Client: The target is a CRISPR-associated protein from Eubacteriales.

Target sequence: MNFINLSNHPSSGWGEEQKQAAKQWGTIIDYPFPEVNAQSSTQNIKELAETIVISVLKKNPSAIMCQGEMTLTYQLVKLFKEKGLTVLAACSERKISETILPDGTYQKKAVFQFVKFREY

Starting minibinder: MTEDERERAQQLLDFFKEYLPEDLLQAVFEKAGGKDQPEALWNELQQMSDDEKNELLIQVMKKMDQ

This is the structural model for those sequences.
């Protein structure tokens, strides 16, 4: 059984905590989230979602992280849930990180850190 | 925004209006400057962080399952 990463955030870029959380469901397989054409109708998106679901089911999913353009994401989540699959989103929180630059000055920036997966 | 994109956005926004808790829906309206036109609401939704967008969808999907 596999954890399907259906998003545009390749798992190679995930922190170790997120990778370990996903591995509880299975081996991580990346599945890039498609670009949604502004010319696409609701029916086009429904048909695209059906095609994606067929392709993803061939990868023996136990769970699917699904994040992307909202109208396609909605259709995908609905279809996966109708098939009894666990569908997840990554939940992160903002943290302030301080670093000292080579010239001795401080830099503050927001860093988003993975917390958990939440079920749709 | 194309007419097809507007139709897709409107259908999703109709689901948000039906299923989201009132305080979350009001927060989206306030971020859009109090405008309830589909384009303004859609643009504001697209500017939200991934976590915020995911939470809105989670709430809608859970409510629809009830």
């Amino acid at each position: 059984m596999n954890f399907i990463n259906l998003s545009n955030h390749p798992s190679s870029g995930w922190g170790e905590e997120q990778k370990q959380a996903a591995k509880q469901w299975g081996t991580i397989i990346d599945y890039p989230f498609p670009e949604v054409n502004a010319q696409s109708s609701t029916q086009n998106i429904k048909e695209l979602a059906e095609t994606i679901v067929i392709s993803v089911l061939k990868k023996n999913p136990s769970a699917i992280m699904c994040q992307g353009e909202m109208t396609l994401t909605y259709q995908l989540v609905k279809l996966f849930k109708e098939k009894g699959l666990t569908v997840l989103a990554a939940c992160s929180e903002r943290k302030i990180s301080e670093t000292i630059l080579p010239d001795g000055t401080y830099q503050k920036k927001a860093v988003f850190q993975f917390v958990k997966f939440r079920e749709y | 925004m194309t007419e097809d994109e507007r139709e897709r956005a409107q259908q999703l926004l109709d689901f948000f209006k039906e299923y989201l808790p009132e305080d979350l829906l009001q927060a989206v309206f306030e971020k859009a400057g109090g405008k309830d036109q589909p384009e303004a609401l859609w643009n504001e939704l697209q500017q939200m962080s991934d976590d915020e967008k995911n939470e809105l969808l989670i709430q809608v999907m859970k409510k629809m399952d009830q």

Consultant: All structures and outcomes here are model predictions, untested by experiment.

Client: With the starting design as the reference, how does R8K+D50G fare?

Consultant: Predicted binding is greatly reduced. In the reference, binder Arg8 forms a salt bridge with target Glu69 and hydrogen bonds to Thr71 and the Ser40 backbone, while binder Asp50 bonds to target His9. Lysine offers fewer hydrogen-bond donors and glycine has no side chain, so either could explain why this mutant cannot be placed reliably.

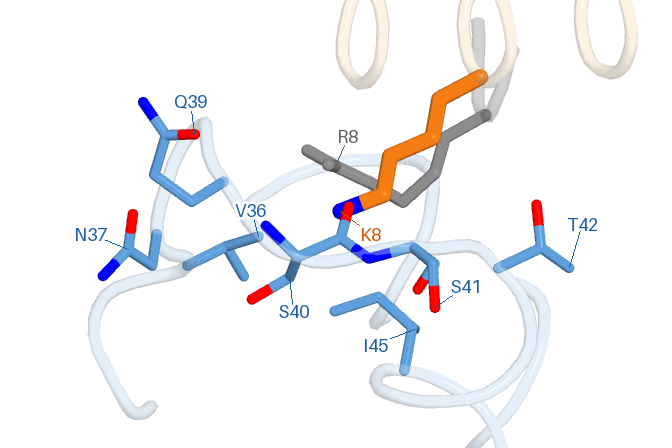
R8K overlaid on the reference pose near target Ser40, Thr42 and Ile45, with the old side chain gray, the new one orange and target residues blue. These views use one predicted model apiece and draw its polar contacts as dashes; the description keeps to bonds found in a majority of the models.

Client: What about L12W+N54L?

Consultant: It comes out far behind in the prediction, with no dependable pose. Binder Leu12 normally nestles against target Met70, Thr71 and Tyr74, where tryptophan may be too bulky. Binder Asn54 meets target Gln67 and Ala89, where leucine would remove a polar group.

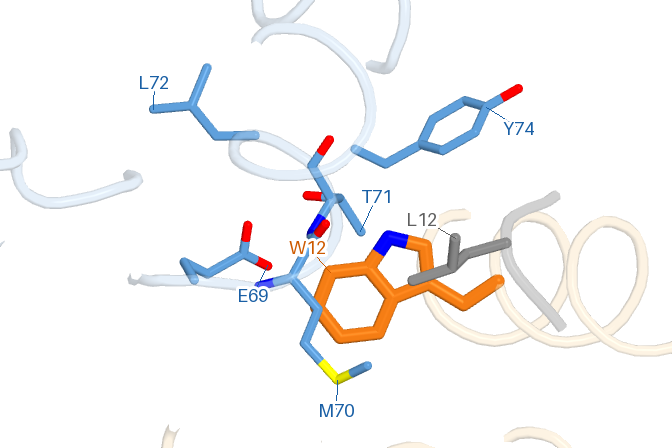
L12W overlaid on the reference pose beside target Met70, Thr71 and Tyr74.

Client: And L57W+M61P?

Consultant: Predicted binding is sharply reduced, and placement is uncertain. Binder Leu57 and Met61, on helix 4, cover a largely hydrophobic target patch including Met70, Tyr74, Val77 and Tyr120. Tryptophan might crowd it, and proline could distort the helix.

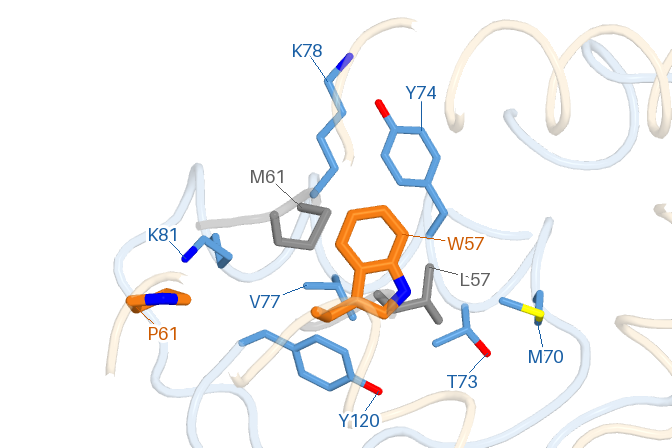
L57W+M61P on the reference pose, with target Met70, Tyr74, Val77 and Tyr120.

Client: How does L12F+N54Y do?

Consultant: This mutant falls far behind in the prediction, without a settled pose. Aromatic rings may not fit where binder Leu12 meets target Met70, or where binder Asn54 meets target Ala89. The pairing hides which matters.

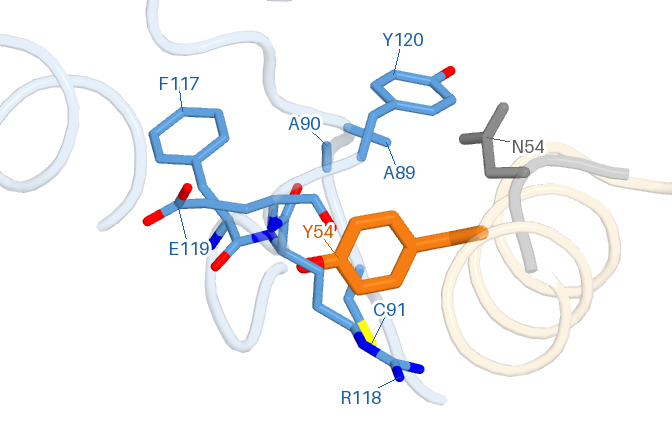
N54Y on the reference pose near target Ala89, Ala90 and Arg118.

Client: What does R8E+E55D do?

Consultant: It greatly reduces predicted binding and leaves the pose unresolved. Binder Arg8 and Glu55 originally form salt bridges with target Glu69 and Arg118, respectively. Glutamate would probably repel Glu69, and the shorter aspartate may struggle to reach Arg118.

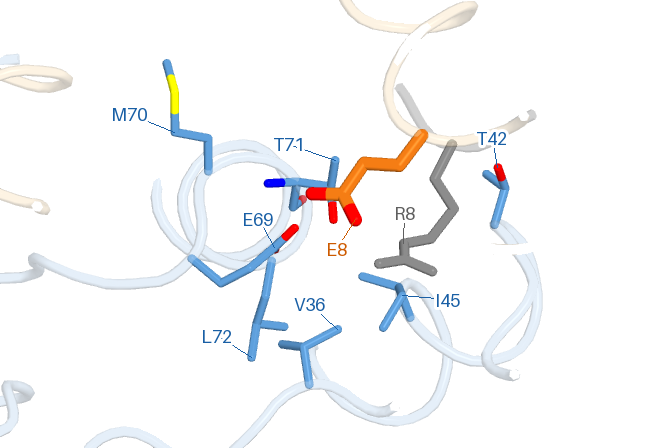
R8E on the reference pose near target Glu69 and Thr71.

Client: And E5M+I58K?

Consultant: Predicted binding is much reduced, with no reliable placement. Binder Glu5 lies against target Ala38, and binder Ile58 against target Arg118 and Tyr120. Lysine would bring positive charge beside that arginine, a plausible penalty, though methionine may contribute.

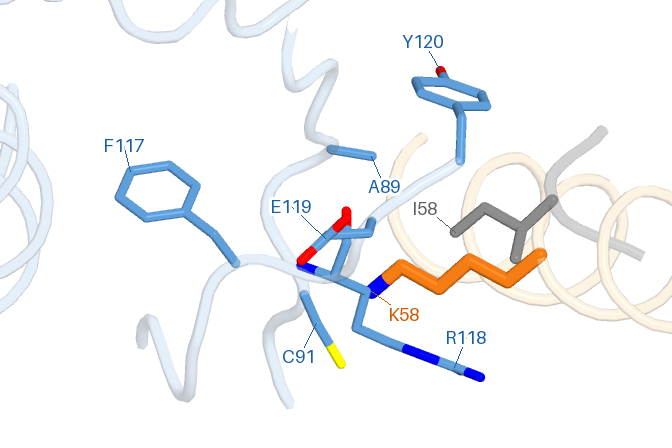
I58K on the reference pose beside target Arg118 and Tyr120.

Client: What happens with L45W+L57D?

Consultant: It lands far behind in the prediction, its docking uncertain. Both binder leucines touch target Met70. Burying aspartate there is probably costly, and tryptophan may need too much room.

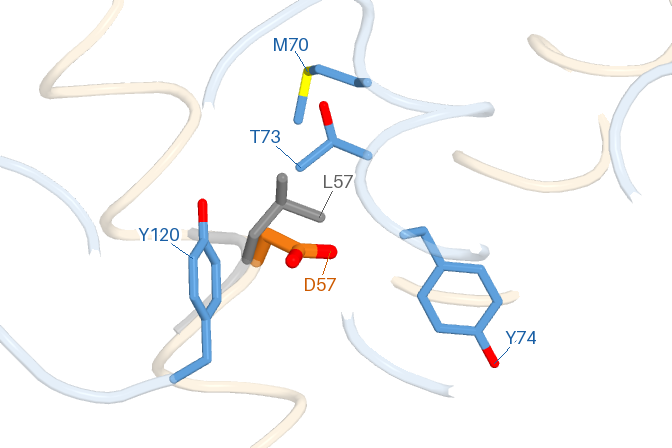
L57D on the reference pose among target Met70, Thr73, Tyr74 and Tyr120.

Client: How about F16W+D50Y?

Consultant: Predicted binding is heavily reduced. Binder Phe16 contacts target Met70, and binder Asp50 bonds to target His9. Both substitutions add bulk, but without a trustworthy pose the cause stays unclear.

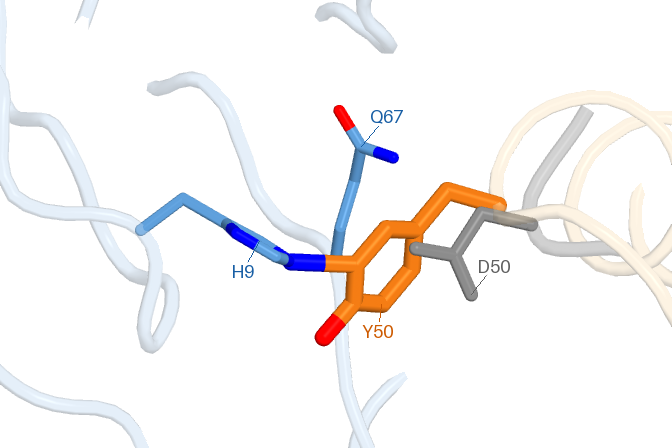
D50Y with target His9 and Gln67.

Client: And D50Q+M61F?

Consultant: Predicted binding is greatly improved, and this mutant becomes the reference. Binder Gln50 trades the bond to target His9 for contact with Gln67. Binder Phe61 keeps methionine's contacts with target Tyr74, Val77, Lys78 and Tyr120 and also reaches Lys81. Its ring may fill that patch better, although neither substitution can take sole credit.

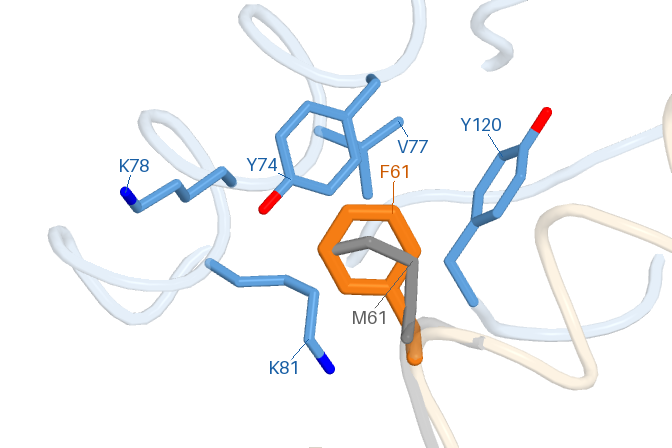
M61F among target Tyr74, Val77, Lys78, Lys81 and Tyr120.

Client: What does R8K do alone?

Consultant: It comes out behind in the prediction. Binder Lys8 still bonds to the target's Ser40 backbone and touches Thr71, but loses the Glu69 salt bridge, the hydrogen bonds to Thr71 and the Asn37 backbone, and nearby packing. Positive charge alone apparently cannot replace arginine's broad guanidinium group.

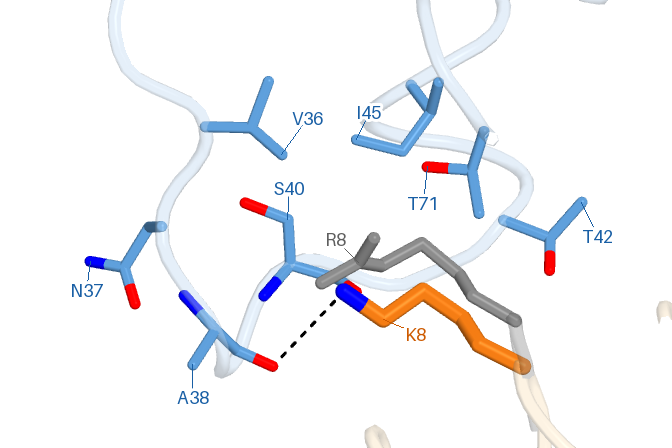
R8K with target Asn37, Ser40, Ile45 and Thr71.

Client: What about D4G?

Consultant: Predicted binding is improved, so the reference takes on Gly4. Binder Asp4 rests against target Gln39, Ser40 and Ser41, whereas glycine only grazes that loop. However, binder Arg8 gains a bond to the target's Ala38 backbone, and binder Glu7 reaches target Ser41. Removing the side chain may let its neighbors settle closer.

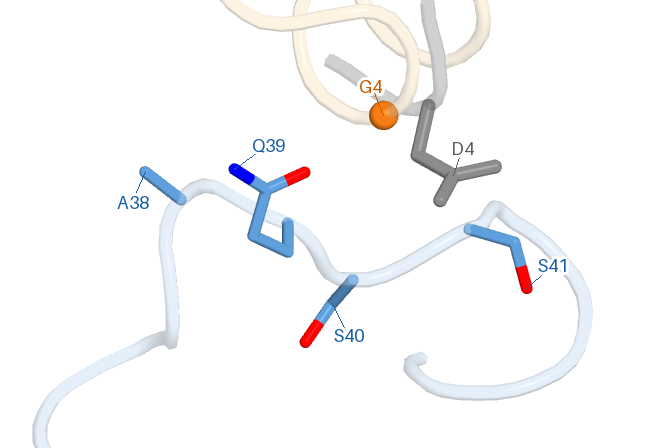
D4G beside target Ala38, Gln39, Ser40 and Ser41.

Client: And E5N+K53L?

Consultant: The prediction puts it far behind. Binder Asn5 still touches target Ala38, but the backbone hydrogen bond between these positions disappears, as does binder Thr2's packing there. Binder Leu53 scarcely reaches target Met70, which the longer lysine lies against. Either loss could matter.

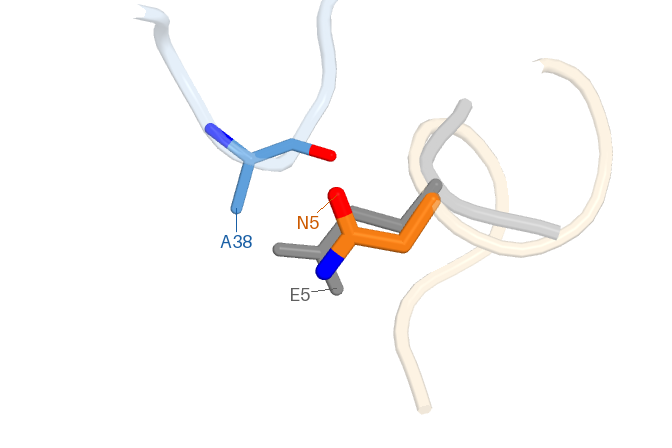
E5N beside target Ala38.

Client: How does D51L+L57Y fare?

Consultant: Predicted binding is strongly reduced, with no clear pose. Binder Asp51 touches the target's polar Ser92, which may suit leucine poorly. Binder Leu57 sits among target Met70, Thr73, Tyr74 and Tyr120, where tyrosine could be too large or polar.

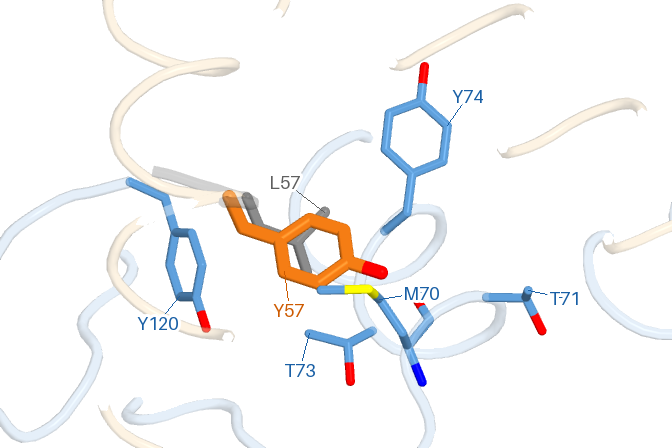
L57Y on the reference pose among target Met70, Thr73, Tyr74 and Tyr120.

Client: What about L56F+I58N?

Consultant: It trails far behind in the prediction and cannot be positioned with confidence. Phenylalanine may crowd target Met70, which binder Leu56 touches. Asparagine would remove the nonpolar surface that binder Ile58 presents to target Arg118 and Tyr120.

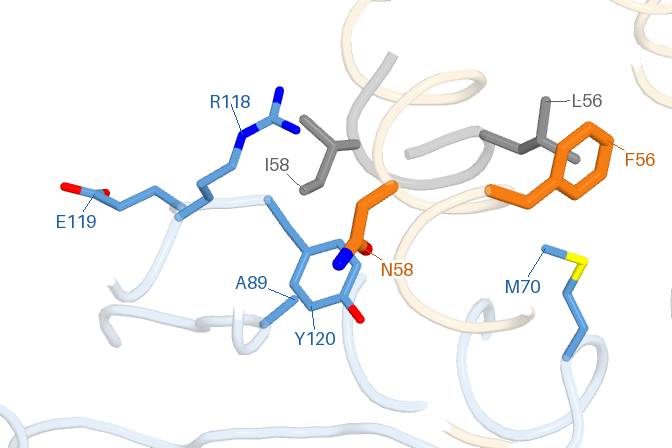
L56F+I58N on the reference pose near target Met70, Arg118 and Tyr120.

Client: And R8E+I58M?

Consultant: Predicted binding is greatly reduced. Binder Glu8 merely touches target Ala38, losing arginine's hydrogen bonds and salt bridge, and binder Thr2 loses its hold on the same loop. Binder Met58 retains target Arg118 and Tyr120 and adds Ala89. The contacts suggest the charge reversal is responsible, though this pair does not isolate it.

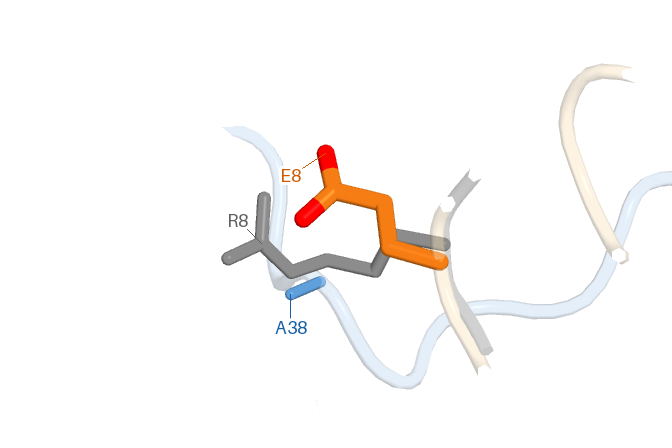
R8E near target Ala38, with the old binder overlaid on the new pose.

Client: How does F15L+L24M do?

Consultant: It comes out ahead in the prediction and becomes the reference. Binder Leu15 touches target Tyr74 just as phenylalanine does, and binder position 24 makes no consistent target contact either way. Binder Glu7 gains contact with target Thr42, but the contacts do not clearly explain the improvement.

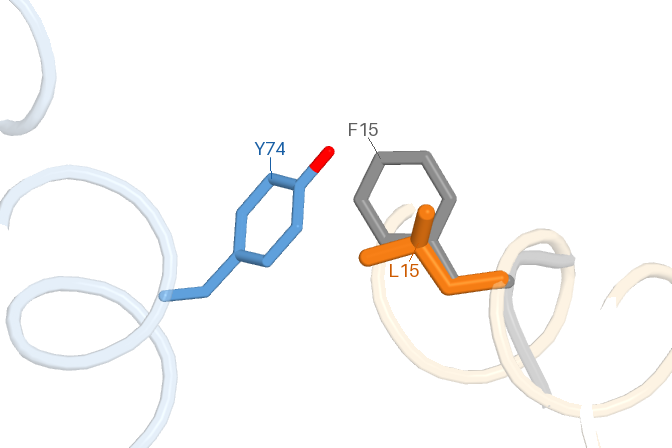
F15L beside target Tyr74.

Client: Which design is best overall?

Consultant: The one carrying D4G+F15L+L24M+D50Q+M61F, which is far ahead of the start in the prediction and has a confidently modelled interface.

Its sequence: MTEGERERAQQLLDLFKEYLPEDMLQAVFEKAGGKDQPEALWNELQQMSQDEKNELLIQVFKKMDQ

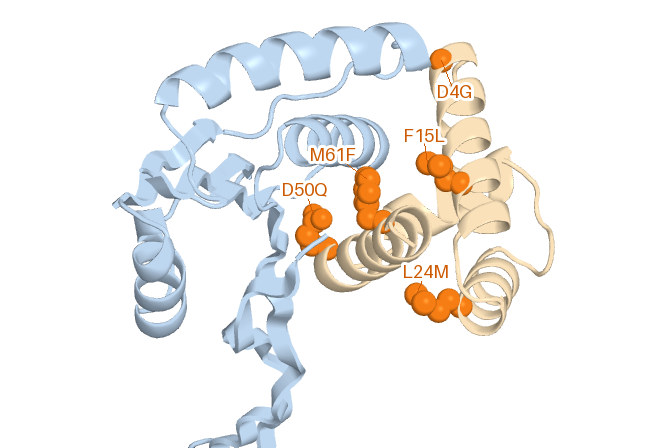
The final complex, with the target pale blue, the binder pale orange and side chains that differ from the start as orange spheres.

Client: What does this target want from a binder?

Consultant: The predictions favor a polar anchor beside a hydrophobic face. The anchor is binder Arg8, pairing with target Glu69 and bonding to Thr71 and the loop backbone around Ala38. Glycine at binder position 4 appears to help it.

On the hydrophobic face, binder leucines 12, 45, 56 and 57 gather around target Met70, while binder Leu15, Ile58 and Phe61 cover the target's Tyr74 and Tyr120 region. At the edges, binder Gln50 and Asn54 meet target Gln67, and the acidic binder residues Glu55 and Asp65 pair with target Arg118 and Lys81.

The predictions disfavor replacing binder Arg8, even with lysine. More tentatively, since the evidence comes from paired substitutions, they argue against larger aromatics around target Met70, polar or charged residues at binder positions 57 and 58, and proline in the binder's helix 4.